# Minibinder mutations against AdhR

The target is the HTH-type transcriptional regulator AdhR from Alphaproteobacteria.

Target sequence: MRIGTFAARSGLSPDTIRYYERIGLMPPPPRDTAGRRSYGADELAWASFLCKLQVMDMPIRDRLAYGRLRAEGDATVGDRLAILELHRANLVKRQAEIADCVAVLDAKIDHYRRLEPARETATDEQGSTHDDGRGGRRPRRR

Starting binder sequence: DEEEELTEEDDEALRRLRERFEENGYEVSDEAYERYRKIYRAVGGREYSSDTLFEAFRHIAKRR

Folding the sequences together gives this model.
């Protein structure tokens, strides 16, 4: 398949594919009789996995280390496993951080939901000014 | 273009990791030590806790 179809199927952009080929993360593809890149099933399987590593924010240096070990063959399965486990630990840490962010947002969102469509009282906390009840003004929202 | 050079602190951490493996029923050959040292250098292992490194590298250390 040509680079456009290969990009669409692997999930990598054509520019990313060319970059990976340049830095050795992907081997140079076979060429057809017209000299064009010709990608097959083996290339697609590897590129699809590299796309998943990119989506999970594995650093490019870690992807390169993994790719070099993969090229060495089955003797490095344990080494490749180690790289994946290190990144999994990083993702678990980030997952906890994201959970904390969601909790902060939930509290803020809940706060604003209690104000809507509320007419604020004199005892409401900050982020709003009191509705003084004169003139029929709309209470402030945050 | 080169992998980041390891400091004395890095190598101390790698040696303490080897000691921890051996205390926990693993055997770390010089070959296994060089294997995880290379990975550590390649991925910037300084950014990982000792517990994370232990769990990740235990497949390279051989359990007795």
């Amino acid at each position: 398949m040509r680079i456009g179809t290969f990009a669409a199927r692997s999930g990598l952009s054509p520019d990313t594919i060319r970059y990976y080929e340049r830095i050795g993360l992907m081997p140079p593809p076979p060429r057809d009789t017209a000299g064009r890149r010709s990608y097959g099933a083996d290339e697609l399987a590897w590129a699809s996995f590299l796309c998943k590593l990119q989506v999970m924010d594995m650093p490019i240096r870690d992807r390169l280390a993994y790719g070099r070990l993969r090229a060495e063959g089955d003797a490095t399965v344990g080494d490749r496993l180690a790289i994946l486990e290190l990144h999994r630990a990083n993702l678990v840490k980030r997952q906890a951080e994201i959970a904390d962010c969601v909790a902060v947002l939930d509290a803020k969102i809940d706060h604003y939901r209690r104000l809507e469509p509320a007419r604020e009282t004199a005892t409401d906390e900050q982020g709003s000014t009191h509705d003084d009840g004169r003139g029929g003004r709309r209470p402030r929202r945050r | 273009d080169e992998e980041e050079e390891l400091t004395e602190e890095d190598d101390e951490a790698l040696r303490r990791l080897r000691e921890r493996f051996e205390e926990n029923g693993y055997e770390v050959s010089d070959e296994a030590y060089e294997r995880y040292r290379k990975i550590y250098r390649a991925v910037g292992g300084r950014e990982y806790s000792s517990d994370t490194l232990f769990e990740a590298f235990r497949h390279i250390a051989k359990r007795r």

All structures and outcomes here are computed predictions, and none has been checked by experiment.

## Mutant 1

The starting binder, our first working design, receives Glu3Ser + Ile39Thr + Gly44Ser + His59Asn. Binder Glu3 forms a salt bridge with target Arg68, Ile39 rests on target Asp79, and Gly44 grazes target Arg61. His59 lies against target Leu81 and hydrogen-bonds to target Glu85.

The mutant comes out behind in the prediction and has no reliable pose. Shortening three contacting side chains may be responsible, but their effects cannot be separated.

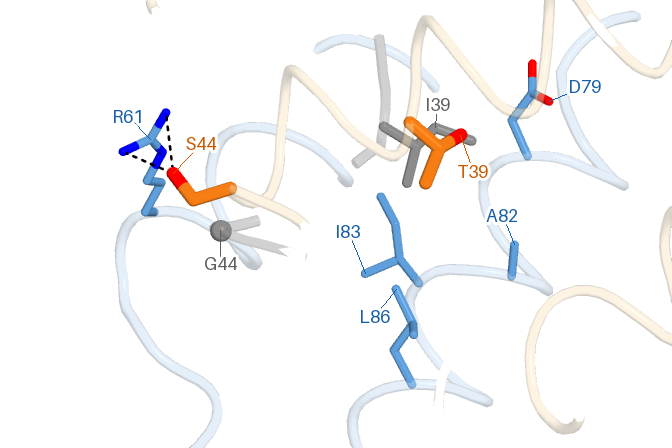
Ile39Thr + Gly44Ser near target Arg61, Asp79 and Ile83, with old side chains gray, new ones orange and target residues blue. These views use one predicted model apiece and draw its polar contacts as dashes; only those that persist from model to model count as bonds in the text.

## Mutant 2

Arg35Leu + Val43Thr + Arg58Leu changes helices 2 and 3 of the binder. Arg35 pairs with target Asp79, while Val43 touches target Asp62 and makes a backbone hydrogen bond to target Arg61. Arg58 has no stable target partner.

The predicted effect is negative, and the binder's placement is uncertain. Leucine cannot form the salt bridge to Asp79, which is one plausible cost.

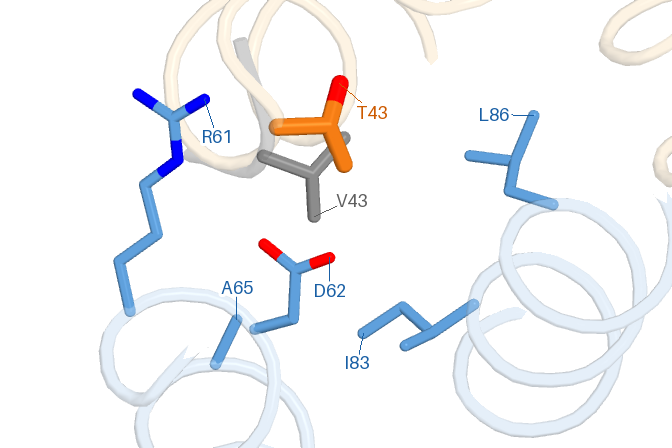
Val43Thr, overlaid on the earlier pose, beside target Arg61, Asp62, Ile83 and Leu86.

## Mutant 3

Ala42Val alters a helix 2 residue that only brushes target Arg61, Asp62, Ala65 and Arg68.

The mutation is predicted to be damaging. Valine adds bulk and favors a helix less than alanine does, but with no dependable pose, contacts cannot explain the result in this background.

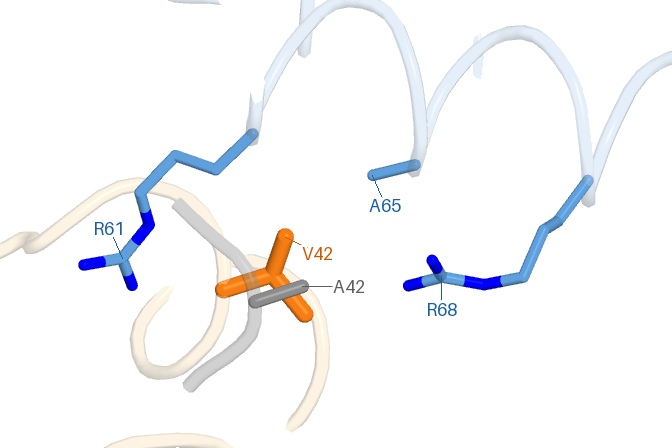
Ala42Val beside target Arg61, Ala65 and Arg68.

## Mutant 4

In Glu3Asp + Val43Arg + Phe57Trp, the original glutamate pairs with target Arg68, the valine meets target Arg61 and Asp62, and the phenylalanine on helix 3 covers target Ala82 and Leu86.

This combination falls behind the working design, and its binding mode is unresolved. An arginine near target Arg61 could be repelled, and tryptophan may be too large for the site.

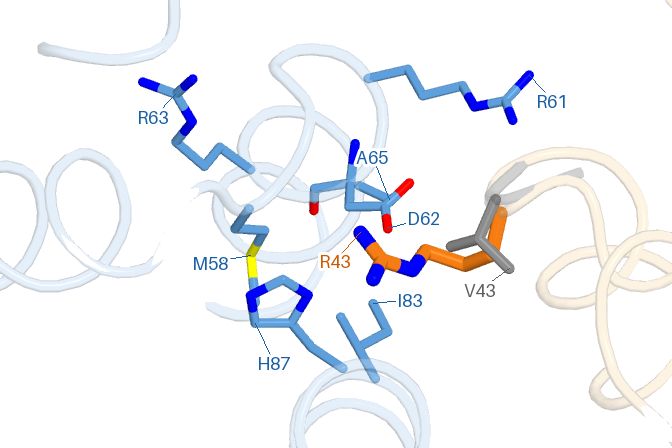
Val43Arg, placed on the earlier pose, among target Arg61, Asp62, Arg63 and Ile83.

## Mutant 5

Glu3Tyr + Thr52Leu + Phe57Leu replaces the binder's partner for target Arg68 and two helix 3 residues. Thr52 sits against target Ala89, and Phe57 against target Ala82 and Leu86.

The prediction is unfavorable and offers no trustworthy geometry. Losing the charge at position 3 or the aromatic ring at 57 could contribute.

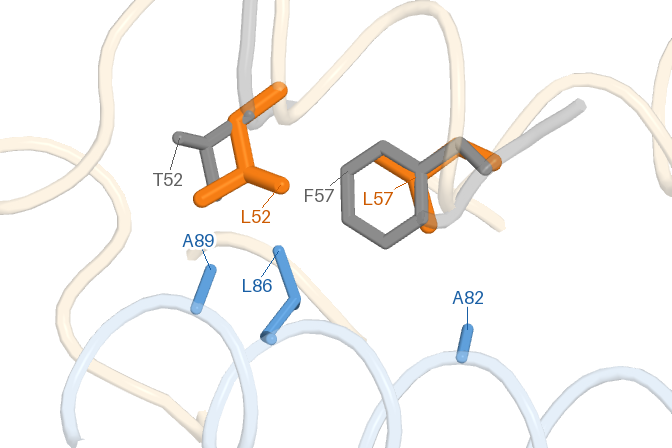
Thr52Leu + Phe57Leu with target Ala82, Leu86 and Ala89.

## Mutant 6

The mutations are Asp11Glu + Thr52Asp + Ala56Pro. Binder Asp11, in helix 1, makes no lasting target contact, whereas Thr52 touches target Ala89 and Ala56 touches target Leu86.

Their joint predicted effect is negative, with no settled pose. Proline is the natural suspect because it lacks the backbone NH used in helical hydrogen bonding and could distort helix 3, though it is not tested alone.

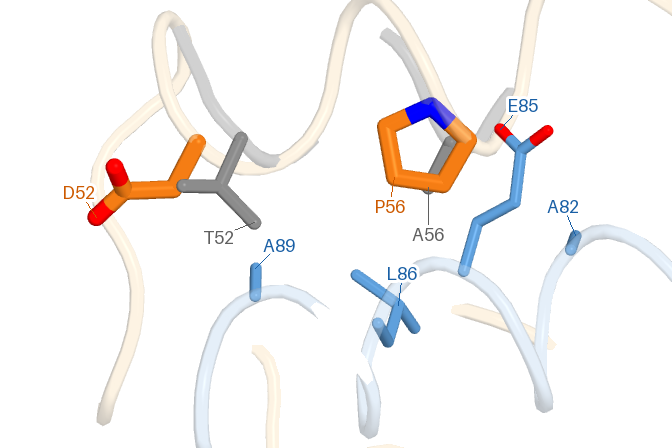
Ala56Pro + Thr52Asp, overlaid on the earlier pose, near target Ala82, Glu85, Leu86 and Ala89.

## Mutant 7

Ala42Tyr + Val43Asp + Ala56Met + Ile60Gln spans much of the binding face. Binder Ala42 and Val43 lie by target Arg61 and Asp62, Ala56 meets target Leu86, and loop residue Ile60 leans on target Asp79.

The set is predicted to be damaging, and the binder cannot be placed reliably. Both alanine replacements may crowd the interface, while Asp43 would bring a negative charge near target Asp62.

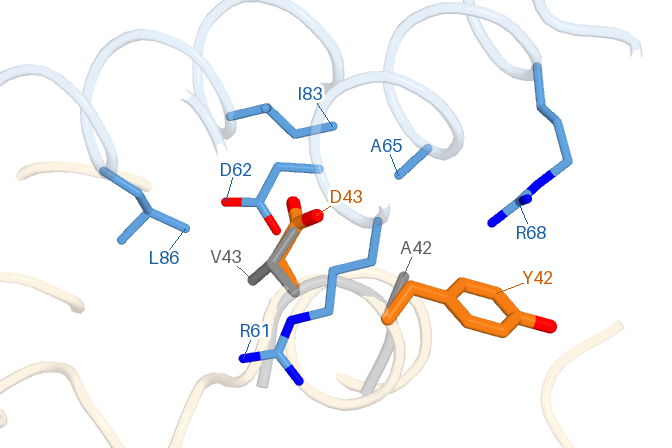
Val43Asp + Ala42Tyr, set on the earlier pose, with target Arg61, Asp62, Ala65 and Arg68.

## Mutant 8

Ile39Val removes one carbon from the helix 2 side chain resting on target Asp79.

The change is predicted to be tolerated, with no clear gain, so the working design keeps isoleucine. Val39 only skims target Asp79 and Ile83, but binder Val43 gains packing against target Ile83, and His59 against target Glu85. These contacts may offset the shorter side chain.

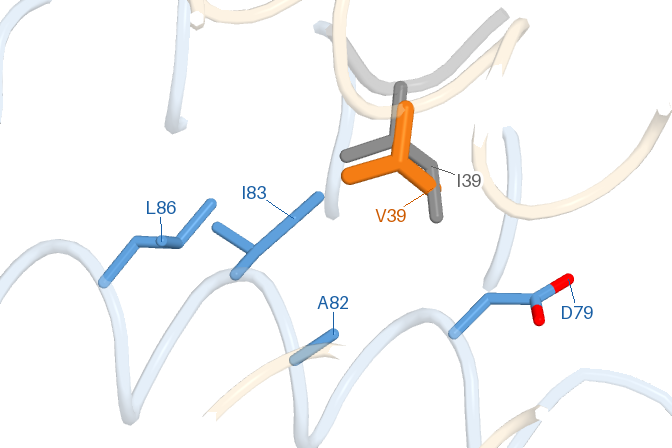
Ile39Val near target Asp79, Ala82, Ile83 and Leu86.

## Mutant 9

This mutant carries Ala42Tyr + Val43Arg + Arg58Asn + His59Trp. Binder Ala42 and Val43 face target Arg61 and Asp62, Arg58 has no regular target contact, and His59 engages target Leu81 and Glu85.

It comes out behind in the prediction, without a convincing pose. Two large neighbors at 42 and 43 may not fit, and tryptophan may disturb the hydrogen bond to Glu85.

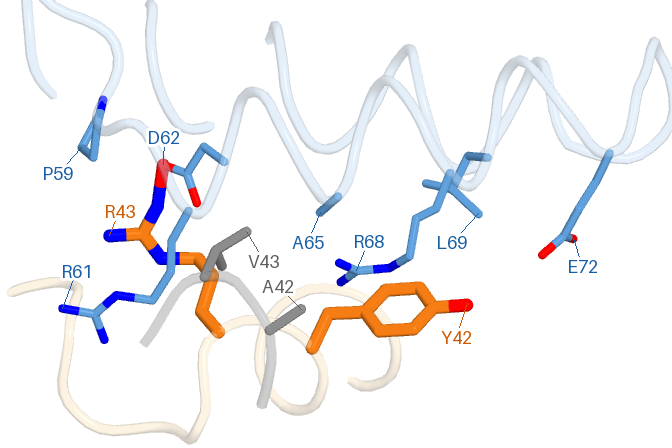
Val43Arg + Ala42Tyr around target Arg61, Asp62, Ala65 and Arg68.

## Mutant 10

Tyr36His exchanges one ring for another at a helix 2 position with no consistent target contact.

The predicted effect is positive, and the mutant becomes the working design. His36 makes no steady contact either. Elsewhere, binder Ala56 gains target Ala82 and Ile60 gains target Gly78, while Phe57 loses target Leu86. The benefit appears indirect, perhaps because the smaller ring lets helix 3 settle differently.

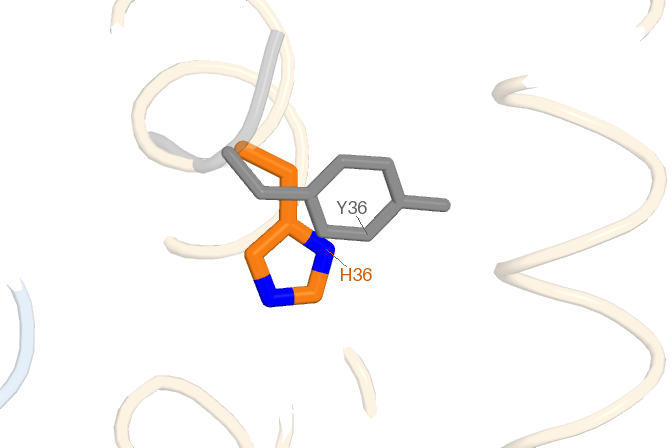
Tyr36His, with no target residue near enough to be drawn.

## Mutant 11

Glu2His + Arg35Glu + Glu55Gly is made in the His36 background. Binder Glu2 has no stable partner, Arg35 forms a salt bridge with target Asp79, and Glu55 lightly touches target Glu85.

The mutant lands far behind in the prediction, and its pose is undetermined. Reversing the charge at 35 probably turns attraction to Asp79 into repulsion, and glycine may also loosen helix 3.

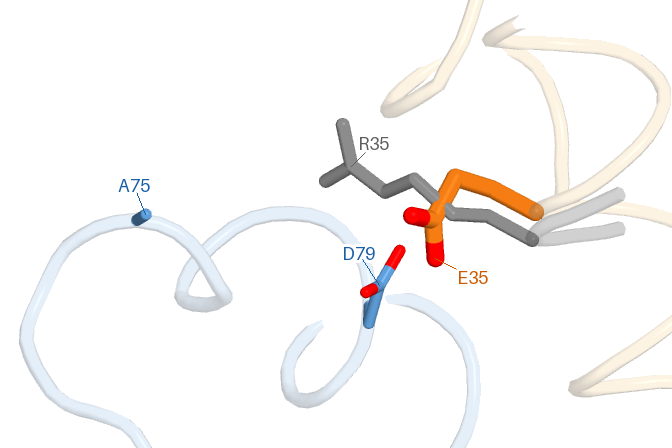
Arg35Glu beside target Ala75 and Asp79.

## Mutant 12

Leu17Met + Phe21Leu + Lys38Arg + His59Arg includes two helix 1 positions without steady target contacts. Binder Lys38 pairs with target Glu72, and His59 lies across target Gly78, Leu81 and Glu85, hydrogen-bonding to the last.

The combination is predicted to be damaging. The pose shifts, and Arg38 pairs with target Asp79 instead. Arg59 forms a salt bridge with Glu85 but sits close to the like charge of target Arg88. Although helix 2 gains some packing, binder Ala56 and Phe57 leave target Ala82, and Val43 loses its backbone bond to target Arg61. The new contacts apparently do not repay those losses.

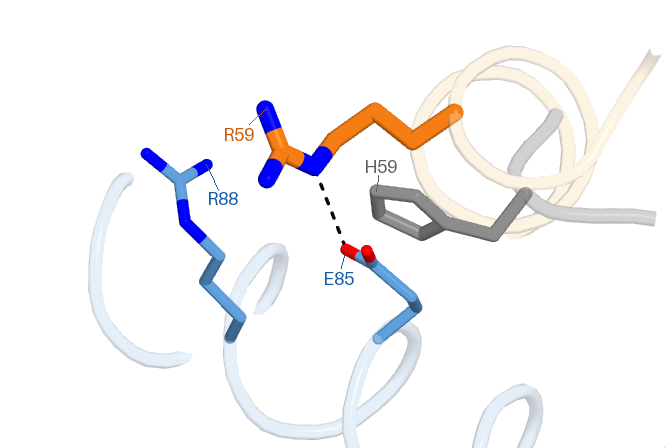
His59Arg near target Glu85 and Arg88, with the old binder overlaid on the new pose.

## Mutant 13

The mutations are Glu3Leu + Thr52Asp + Glu55Arg. In the working design, Glu3 no longer holds a steady target contact, Thr52 rests on target Ala89, and Glu55 grazes target Glu85.

The mutant comes out ahead in the prediction, and all three mutations are kept. Asp52 retains Ala89 and adds a salt bridge to target Lys93. Leu3 has no stable partner and Arg55 still only grazes Glu85, though it removes a negative charge near that acid. Better charge matching is a plausible explanation. Thr52Asp also appeared in mutant 6, which strengthens the suspicion of proline there.

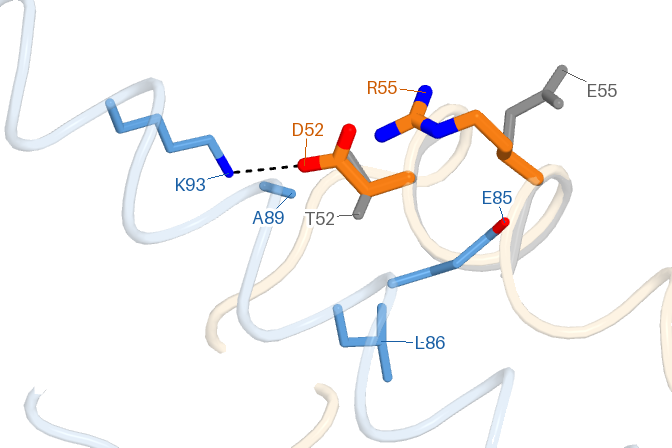
Thr52Asp + Glu55Arg with target Glu85, Leu86, Ala89 and Lys93.

## Mutant 14

Glu19Ala + Glu31Asp + Ala42Val changes two helical glutamates with no regular target contact, along with the alanine that brushes target Arg61, Asp62 and Ala65.

The set is predicted to be advantageous and is carried forward. Val42 nestles against Ala65 and makes a backbone hydrogen bond to Arg61, which binder Val43 gives up. A salt bridge from binder Arg58 to target Glu85 also disappears. Since Ala42Val alone was unfavorable in mutant 3, either its value depends on the surrounding sequence or its companions supply the gain.

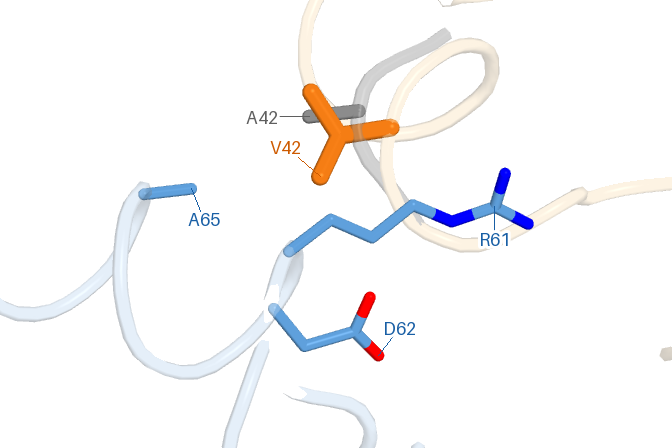
Ala42Val beside target Arg61, Asp62 and Ala65.

## Mutant 15

In Phe21Leu + His36Gln + Tyr48Phe + Asp52Glu, the first two positions have no lasting target contact. Loop residue Tyr48 lies on target Leu86, and Asp52 now holds only target Ala89.

The predicted effect is neutral, and the working design stays as it is. Phe48 spreads over target Leu86, Ala89 and Asn90, and Glu52 forms a salt bridge with target Lys93. Other packing is traded, with binder Ile60, for example, gaining target Ala82 and losing target Gly78. The aromatic ring at 48 and the acid at 52 are preserved, which may explain the tolerance.

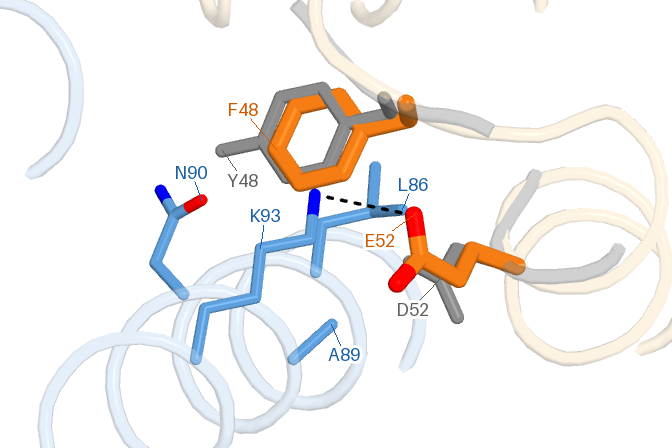
Tyr48Phe + Asp52Glu near target Leu86, Ala89, Asn90 and Lys93.

## Mutant 16

Glu4Pro + Glu12Ala + Ala13Leu + Gly44Ile affects the N-terminal loop, helix 1 and the loop after helix 2. Of the old residues, only Gly44 has even a faint contact, with target Arg61.

The prediction puts this mutant ahead, making it the working design. Ile44 makes a backbone hydrogen bond to Arg61, which Pro4 also skims. Binder Val42 adds packing against target Arg61 and Asp62, and Ile39 reaches target Ile83, while Val43 loses Asp62 and Leu53 loses target Leu86. Replacing flexible glycine may steady the backbone beside Arg61, although no mutation is isolated.

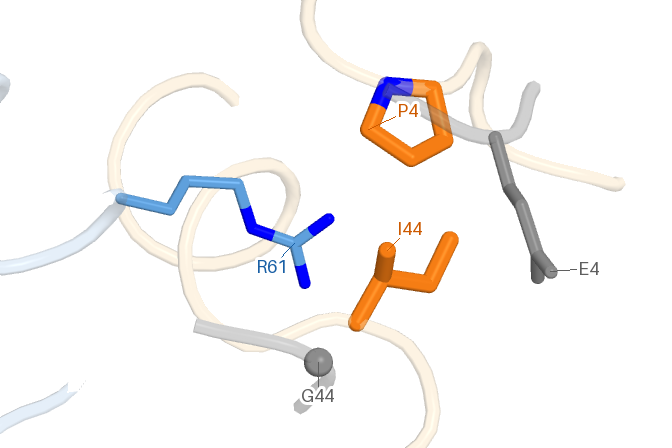
Gly44Ile + Glu4Pro around target Arg61.

## Mutant 17

The mutations are Leu3Glu + Val42Ala + Ile44Gly + Asp52Thr. Binder Leu3 now rests on target Arg61, to which Val42 and Ile44 both make backbone hydrogen bonds. Val42 also presses against target Arg61, Asp62 and Ala65, and Asp52 touches target Ala89.

The predicted effect is strongly negative, and the mutations are dropped. Back at their starting identities, all four residues make only glancing contacts. Binder Ile39, Val43 and Arg46 also lose target Ile83, Leu86 and Pro59, respectively, though Val43 regains Asp62. The four positions seem to matter as a group, probably in large part through the fit around Arg61.

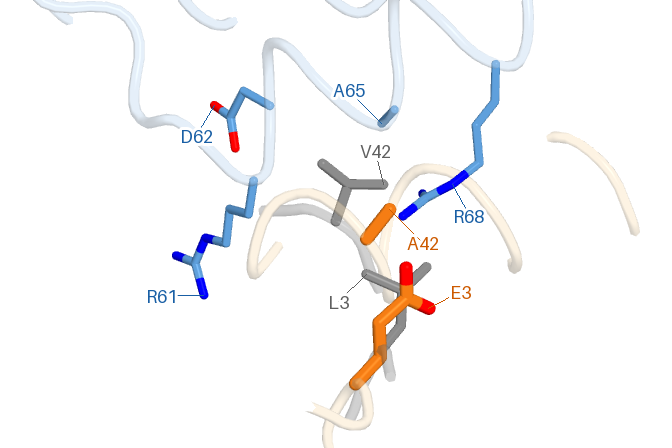
Val42Ala + Leu3Glu with target Arg61, Asp62, Ala65 and Arg68.

## Final design

The best design is mutant 16, which comes out far ahead of the start and has a confidently predicted interface. It carries Glu3Leu + Glu4Pro + Glu12Ala + Ala13Leu + Glu19Ala + Glu31Asp + Tyr36His + Ala42Val + Gly44Ile + Thr52Asp + Glu55Arg.

Final binder sequence: DELPELTEEDDALLRRLRARFEENGYEVSDDAYERHRKIYRVVIGREYSSDDLFRAFRHIAKRR

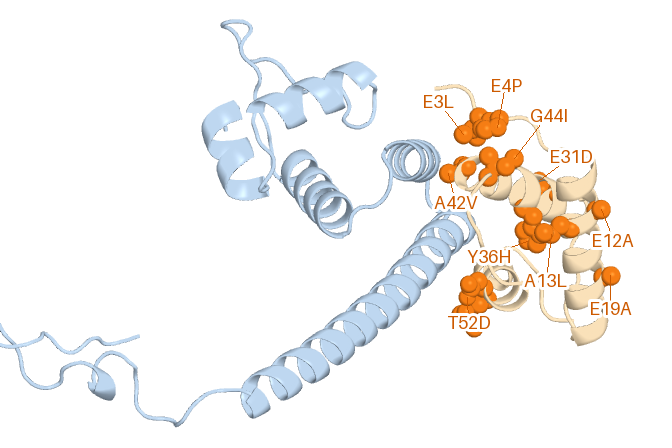
The final complex, with the target pale blue, the binder pale orange and side chains that differ from the start as orange spheres.

## What the predictions favor

Around target Arg61, the predictions favor medium-sized nonpolar residues and backbone hydrogen bonds, supplied by binder Leu3, Val42 and Ile44. Salt bridges flank this patch, from binder Asp1 to target Arg68 and from binder Arg46 to target Asp62.

Along the target's helical surface from Gly78 to Lys93, they favor nonpolar packing by binder Ile39, Val43, Ala56, Phe57 and Ile60, with an aromatic ring at 48. Polar partners complete the fit: Arg35 for target Asp79, His59 for target Glu85, and an acid at 52 near target Lys93, although that salt bridge comes and goes. At 36, histidine is preferred to tyrosine despite making no steady target contact.

The changes to avoid are loss or reversal of the positive charge at 35, tyrosine at 42, polar or charged residues at 43, proline or methionine at 56, and the replacements tried for Phe57 and His59. Each was tested only alongside other mutations, so these cautions are inferences.